Biochemist: The target is the MPN domain-containing protein from Qipengyuania vulgaris.

Target sequence: MALSNIVDALAANSLEHLVAVYSDEYGRRLACEVVAHGQANHVSTSARHLVVRCLSFDAKGLTLLHNHPSGHAEPSSSDIRQTLRLRDLLAPLDIRLMDHLIVGRDALFSLRSGRVI

Starting binder sequence: RRRRFAELFLSIRDPDSFFDLLERAADEAERNGGRYSRRAVARWAERNDLDPEDVLDFTAAFLRGSEAARAFLER

Modelled complex:
Amino acid sequence: MALSNIVDALAANSLEHLVAVYSDEYGRRLACEVVAHGQANHVSTSARHLVVRCLSFDAKGLTLLHNHPSGHAEPSSSDIRQTLRLRDLLAPLDIRLMDHLIVGRDALFSLRSGRVI
Amino acid sequence: RRRRFAELFLSIRDPDSFFDLLERAADEAERNGGRYSRRAVARWAERNDLDPEDVLDFTAAFLRGSEAARAFLER
């Protein structure tokens, strides 16, 4: 499933979901899964699970997506801190956090770039 | 090195305590020109039945990324 399809599904959802996309060193998708739902600020509580899954797939890349039920795409300060913490944790494991995308109703915010895309 | 670090991380029973250790080391290094208490890290490792050299090596690798993290996002 293309990334745009995941974005569309999240934008339409009334509940908060965290989705992980696992990729190889060439950026090819290895797997995609819902990691958490109905929970606020769940990146740090999912970090162990995400590492286990990355290693299970022999992933070299990880992309995170989640929606805000409010429809606003701007990240919270907690979203930012947890994302940076996860990126730095993954680096010693030779896993690159490709991006964390915040999906709003009419906007998509990329934490990698720091702006709406 | 990836395998060694992965085995270390997966053997940690209290990941939140480990994250707190790493964050404290990063804050200390930022204030002190890259220096942090290696003794404190080694003691944490011993309390958690982990090889202190493995935890120290992981911590050093983690800290290499912390400088880049501030440049990652415009604020």

Every structure and every ranking we discuss is a prediction model's computed view of the interface, with no experimental confirmation. Trial 1 makes two changes in the binder's helix 2, p.Pro15Tyr and p.Phe19Glu. How does the pair fare?

Structural biologist: It ranks far higher than the starting design and becomes the template. The model cannot place the start reliably on the target, so there are no old contacts to compare. Now Tyr15 lies against the target's Arg48, a pairing that probably suits a broad aromatic ring beside a positive charge. Glu19 makes no lasting contact, and the trial cannot divide the credit between the two.

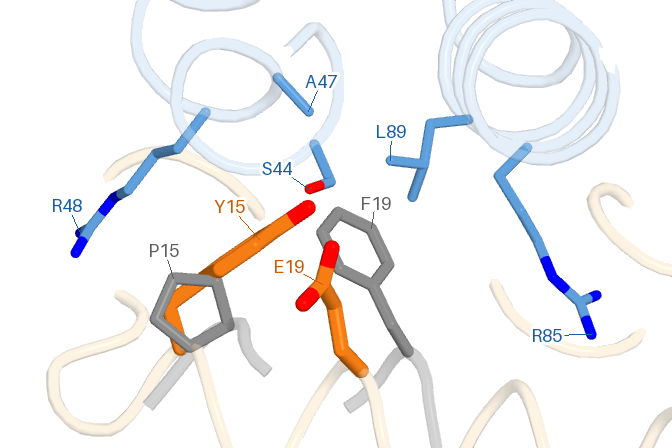
Trial 1, p.Pro15Tyr and p.Phe19Glu, with the old side chains in gray, the new ones in orange and target residues including Arg48, Arg85 and Leu89 in blue. Here and below, any dashes link polar atoms that lie close in one sampled model; the text counts only contacts that most of the models share.

Biochemist: Trial 2 stays in helix 2, with p.Tyr15Thr and p.Glu23Pro. What happens?

Structural biologist: The double change ranks far lower, so the template stands. In the template, Tyr15 rests on the target's Arg48 and Glu23 forms a salt bridge with its Arg85. The variant has no reliable placement, so neither contact can be traced. Threonine has no ring and proline no charge, which may be why both anchors are missed, though the loss cannot be assigned to either change.

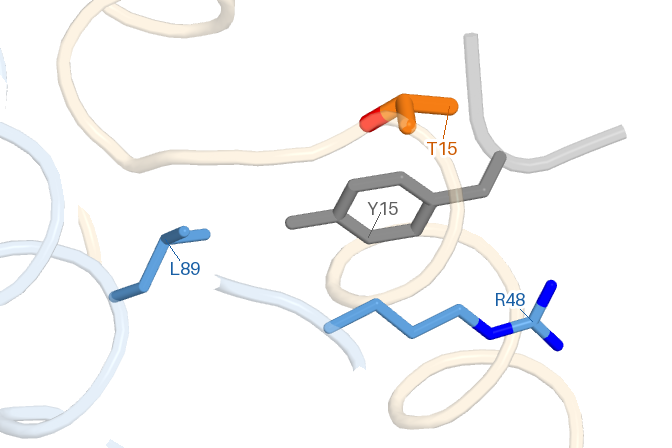
Trial 2, p.Tyr15Thr, laid onto the earlier design's pose near target residues Arg48 and Leu89.

Biochemist: Trial 3 moves to helix 4 with p.Gly65Glu and p.Ser66Thr. Where does it rank?

Structural biologist: Lower than the template, which is kept. Gly65 only grazes the target's Asp88, whereas Glu65 settles against Ala91. Thr66 keeps the hydrogen bond to Asp88 that Ser66 makes, and the binder's Arg2 gains contact with Asp94. One possible reason is that a negative glutamate is unwelcome so near Asp88, but the two changes are not separated.

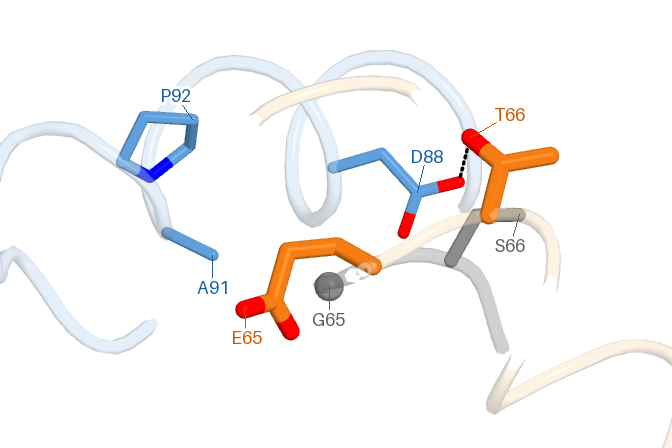
Trial 3, p.Gly65Glu and p.Ser66Thr, with target residues Asp88, Ala91 and Pro92.

Biochemist: Trial 4 also works in helix 4, pairing p.Phe58Ile with p.Ala69Arg. What is the result?

Structural biologist: This pair ranks far lower and is dropped. Phe58 covers the target's Pro92 and Leu93 in the template, while Ala69 sits on Arg87. With both replaced, the model no longer finds a dependable placement. Arginine at 69 would bring positive charge towards Arg87, a likely source of repulsion, but the loss of the Phe58 ring could matter just as much.

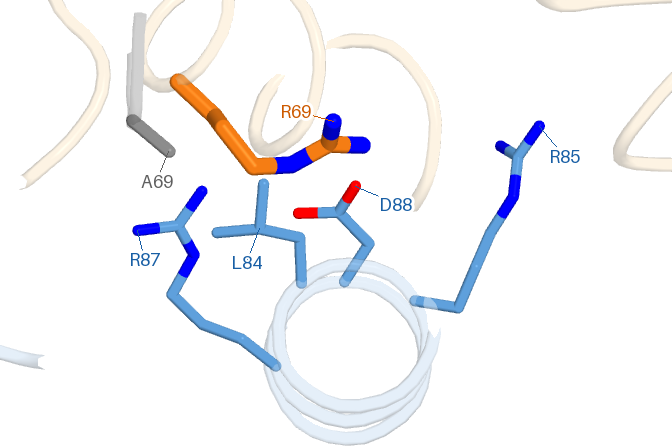
Trial 4, p.Ala69Arg, laid onto the earlier design's pose near target residues Leu84, Arg85, Arg87 and Asp88.

Biochemist: Trial 5 combines p.Leu10Tyr in helix 1 with p.Gly65Ala in helix 4. How does that compare?

Structural biologist: It ranks lower, and the template does not change. Leu10 touches the target's Leu55; Tyr10 reaches both Leu55 and Val52. Ala65 makes a firmer contact with Asp88 than Gly65 does. Both positions therefore appear to gain, and the contacts do not explain the drop.

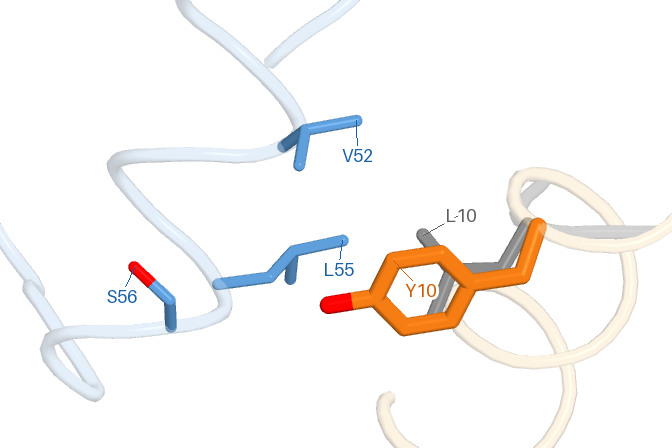
Trial 5, p.Leu10Tyr, with target residues Val52, Leu55 and Ser56.

Biochemist: Trial 6 is a single change near the start of helix 1, p.Arg2Glu, which reverses the charge. What does it do?

Structural biologist: It ranks about level with the template, so it is not carried forward. Arg2 forms a salt bridge with the target's Asp58 and hydrogen bonds to the backbone of Ala59 and Leu93, but it also sits near the like-charged Lys60. Glu2 gives up those polar contacts and lies against Leu93 and Asp94, whose negative charge matches its own. Arg2's mixed surroundings may explain why so little changes overall.

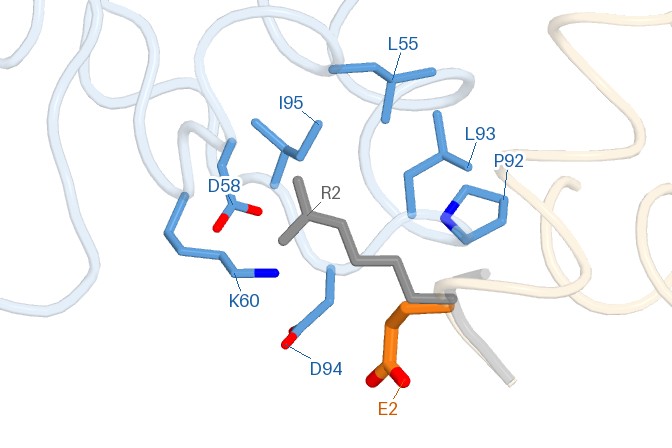
Trial 6, p.Arg2Glu, with target residues including Asp58, Lys60, Leu93 and Asp94.

Biochemist: Trial 7 makes p.Phe5Leu in helix 1 and p.Gly65Ala in helix 4. Where does this land?

Structural biologist: It ranks higher and becomes the new template. Leu5 keeps the contact with the target's Pro92 that Phe5 had, Ala65 rests on Asp88, and the binder's Leu10 now reaches Val52 as well as Leu55. A smaller nonpolar side chain seems sufficient at position 5. Gly65Ala also featured in trial 5, which ranked lower, so it does not guarantee a gain, and this pair leaves the credit shared.

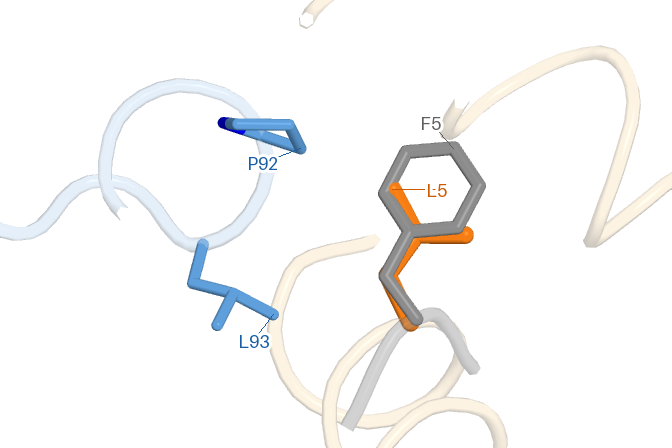
Trial 7, p.Phe5Leu, with target residues Pro92 and Leu93.

Biochemist: Trial 8 tests p.Leu10Met in helix 1 together with p.Tyr15Gln in helix 2. What follows?

Structural biologist: The pair ranks far lower, and the template remains. Met10 still covers the target's Val52 and Leu55, and its backbone hydrogen bonds to Arg48. Gln15, however, only skims Arg48, where Tyr15 had rested firmly. Ile12 loses its backbone hydrogen bond to Arg48 and Phe62 its contact with Arg85, although Glu19 gains a salt bridge with Arg85. Losing the aromatic ring at 15 is a plausible cause, as in trial 2, but again it is not isolated.

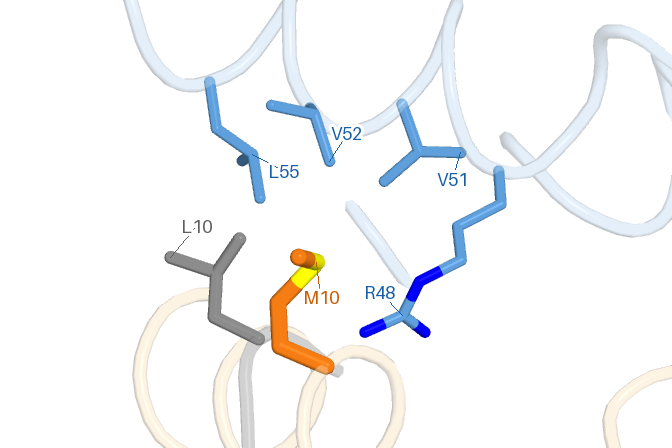
Trial 8, p.Leu10Met, with target residues Arg48, Val51, Val52 and Leu55.

Biochemist: Trial 9 changes a loop residue at the binder's C-terminal end, p.Arg75Gln. Does the ranking move?

Structural biologist: No, it ranks level, and the template is retained. Neither Arg75 nor Gln75 makes a lasting contact with the target, which probably explains why removing this charge matters so little.

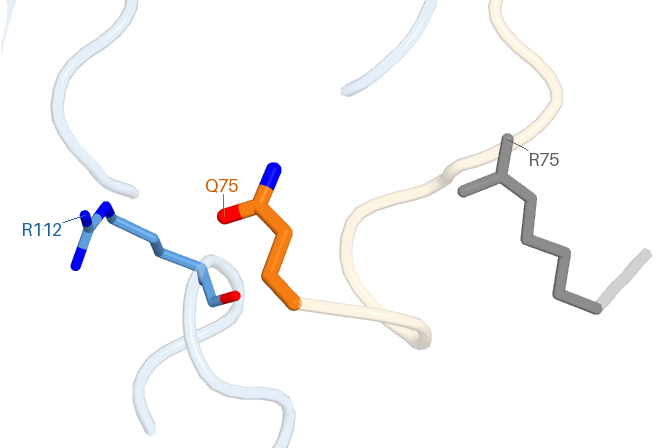
Trial 9, p.Arg75Gln, with the old binder laid onto the new pose and target residue Arg112 shown.

Biochemist: Trial 10 pairs p.Leu10Val in helix 1 with p.Leu22Phe in helix 2. How does it rank?

Structural biologist: Far lower, so neither change is kept. Leu10 covers the target's Val52 and Leu55; the shorter Val10 merely brushes Leu55 and Arg48. Position 22 touches Leu89 only lightly before and after. The thinner contact at 10 could contribute, but this trial alone cannot say which change does the harm.

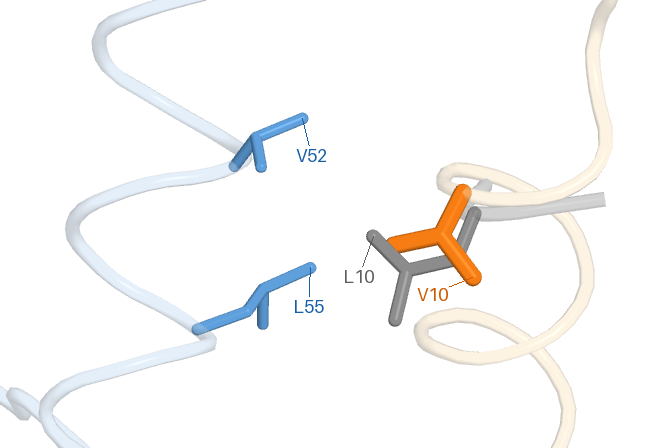
Trial 10, p.Leu10Val, with target residues Val52 and Leu55.

Biochemist: Trial 11 restores the starting residue at one helix 2 position, p.Glu19Phe. What is the effect?

Structural biologist: It ranks lower, and the template keeps Glu19. Glu19 has only a light contact with the target's Arg85, while Phe19 lies against Leu89. Elsewhere, Phe9 loses Arg48, Leu10 loses Val52, and Ile12 loses its backbone hydrogen bond to Arg48. The bulky ring's new contact seems not to repay those losses. As a single change, this does isolate a preference for glutamate over phenylalanine here.

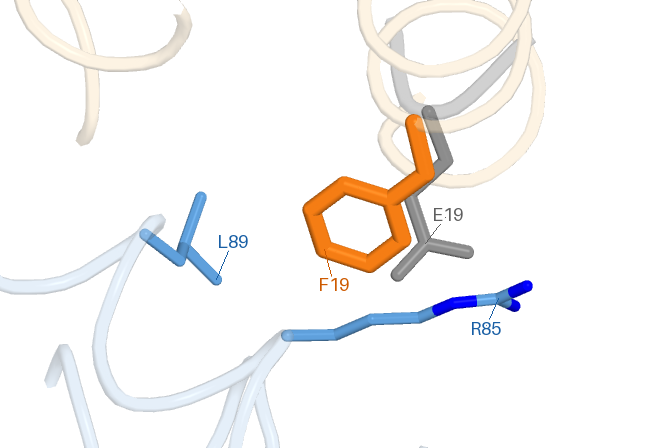
Trial 11, p.Glu19Phe, with target residues Arg85 and Leu89.

Biochemist: Trial 12 is a single change in helix 4, p.Ala69Ser. Where does it come out?

Structural biologist: It ranks higher and replaces the template. Ala69 has no lasting contact in the previous template, whereas Ser69 sits on the target's Leu84 and hydrogen bonds to Arg87 and Asp88. A small polar side chain probably suits this mixed spot. Leu73 also gains Arg81, while Arg2 gives up Asp58 and the backbone of Ala59 and moves away from Lys60.

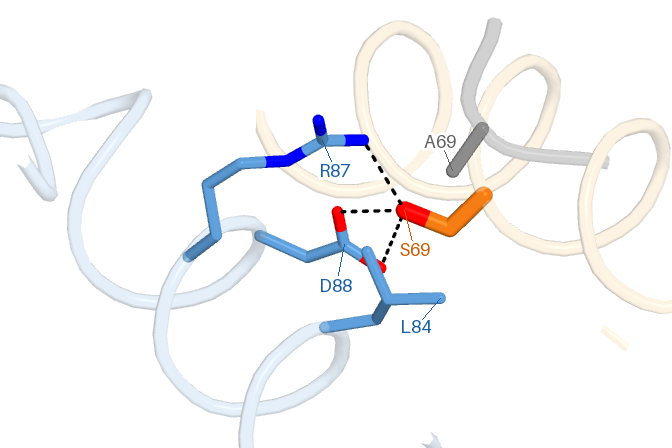
Trial 12, p.Ala69Ser, with target residues Leu84, Arg87 and Asp88.

Biochemist: Trial 13 trims a helix 2 side chain, p.Leu22Val. What does that do?

Structural biologist: It ranks about level, so the template stays. Leu22 only brushes the target's Leu89, and Val22 has no lasting contact. Phe9 and Phe58 also lose Leu89, and Arg2 no longer lies against Asp94. Those losses might suggest a lower rank, and the contacts do not show what offsets them.

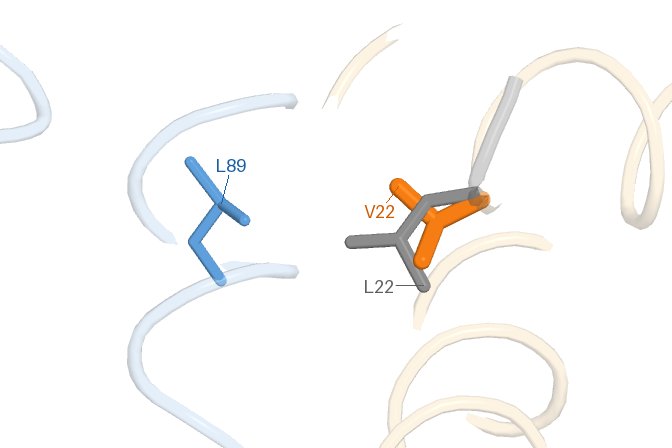
Trial 13, p.Leu22Val, with target residue Leu89.

Biochemist: Trial 14 joins p.Arg2Phe in helix 1 to p.Ser66Gly in helix 4. What is the outcome?

Structural biologist: This one ranks far lower and is set aside. Arg2 now forms a salt bridge with the target's Asp94 and also touches Leu93. Phe2 touches Leu55, Leu93 and Asp94 but cannot form that charge pair. Gly66 makes a backbone hydrogen bond to Asp88, which Ser66 only grazes, and Leu73 loses Arg81. The missing charge may contribute, but Glu2 ranked level in trial 6, on an earlier template, so the cause stays open.

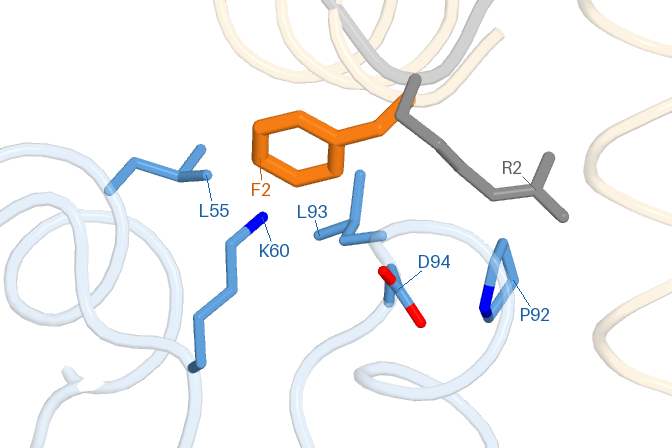
Trial 14, p.Arg2Phe, with target residues including Leu55, Lys60, Leu93 and Asp94.

Biochemist: Trial 15 changes two helix 4 residues, p.Phe58Met and p.Ser69Leu. How do they do together?

Structural biologist: They rank far lower, and the template is unchanged. Phe58 spans the target's Leu89, Pro92 and Leu93, while Ser69 holds Leu84, Arg87 and Asp88. The variant has no trustworthy placement. Leucine cannot replace serine's side-chain hydrogen bonds, and methionine lacks phenylalanine's ring; either loss could be responsible.

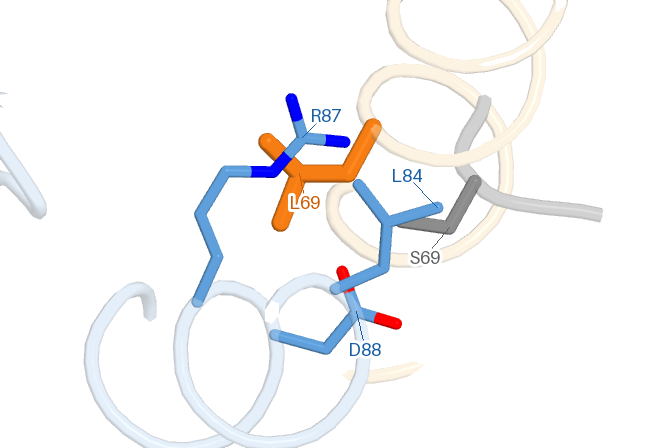
Trial 15, p.Ser69Leu, laid onto the earlier design's pose near target residues Leu84, Arg87 and Asp88.

Biochemist: Trial 16 takes p.Leu10Val in helix 1 by itself. Where does it rank?

Structural biologist: About level with the template, which is kept. Val10 loses the target's Val52 and only brushes Leu55, but the binder's Phe9 picks up Val52, which may compensate. Set beside trial 10, this casts suspicion on Phe22, or on its combination with Val10, although the template differs slightly.

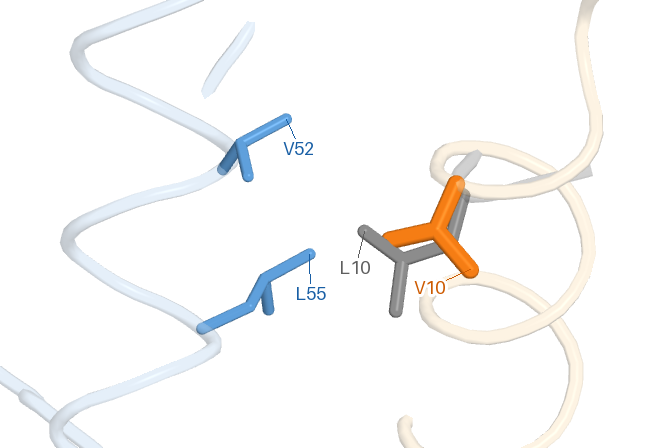
Trial 16, p.Leu10Val, with target residues Val52 and Leu55.

Biochemist: Trial 17 pairs p.Leu10Phe in helix 1 with p.Leu73Met in helix 4. What do the predictions say?

Structural biologist: The pair ranks far lower and is not adopted. Phe10 still covers the target's Val52 and Leu55. Met73 keeps Leu84 but exchanges Arg81 for Ile80. Phe9 and Phe58 both lose Leu89, and Arg2 swings back to Asp58 and the backbone of Ala59, near Lys60. The extra bulk at 10 may disturb its neighbours, but Met73 could equally be involved.

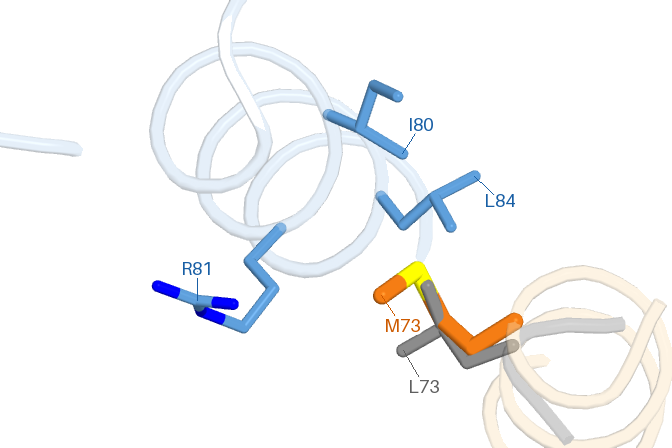
Trial 17, p.Leu73Met, with target residues Ile80, Arg81 and Leu84.

Biochemist: Which design finishes on top?

Structural biologist: The template set in trial 12. It ranks far higher than the start, and the model places it with confidence. It carries Leu5, Tyr15, Glu19, Ala65 and Ser69.

Final binder sequence: RRRRLAELFLSIRDYDSFEDLLERAADEAERNGGRYSRRAVARWAERNDLDPEDVLDFTAAFLRASEASRAFLER

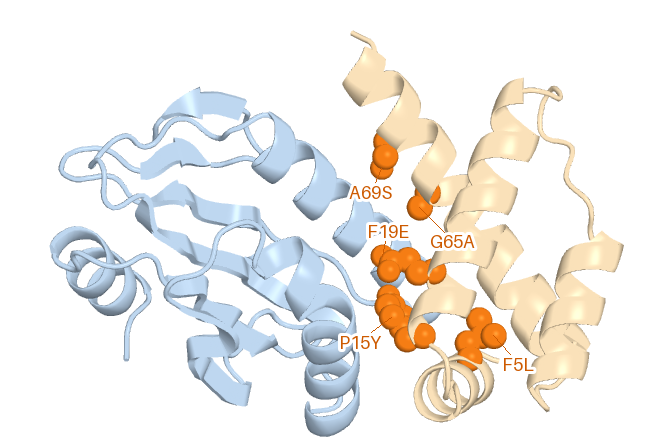
The whole final complex, with the target in pale blue, the binder in pale orange and the side chains that differ from the start as orange spheres.

Biochemist: So what does this target want from a binder?

Structural biologist: The predictions favor a nonpolar core with polar contacts around it. Phe58 covers the target's Leu89, Pro92 and Leu93, helped by Leu5 on Pro92 and by Phe9 and Phe62 at Leu89. Both replacements of Phe58, isoleucine and methionine, rank far lower, though each came with a change at 69. Leu10 serves Val52 and Leu55; valine alone is tolerated there, while tyrosine, methionine and phenylalanine appear only in pairs that rank lower.

Around that core, position 15 favors an aromatic tyrosine against Arg48, since threonine and glutamine both belong to pairs that rank far lower. Glu23 offers a negative charge to Arg85. Position 19 prefers glutamate to phenylalanine, even with little direct contact. Position 69 wants a small polar serine for Arg87 and Asp88; arginine and leucine there are best avoided, with the caveat that both were tested beside changes at 58. At 65, small alanine sits well on Asp88, but its own effect is unproven.

Arg2 can pair with Asp94, yet glutamate ranked level on an earlier template, so that charge looks helpful rather than essential. Position 75 makes no lasting contact and seems free to vary.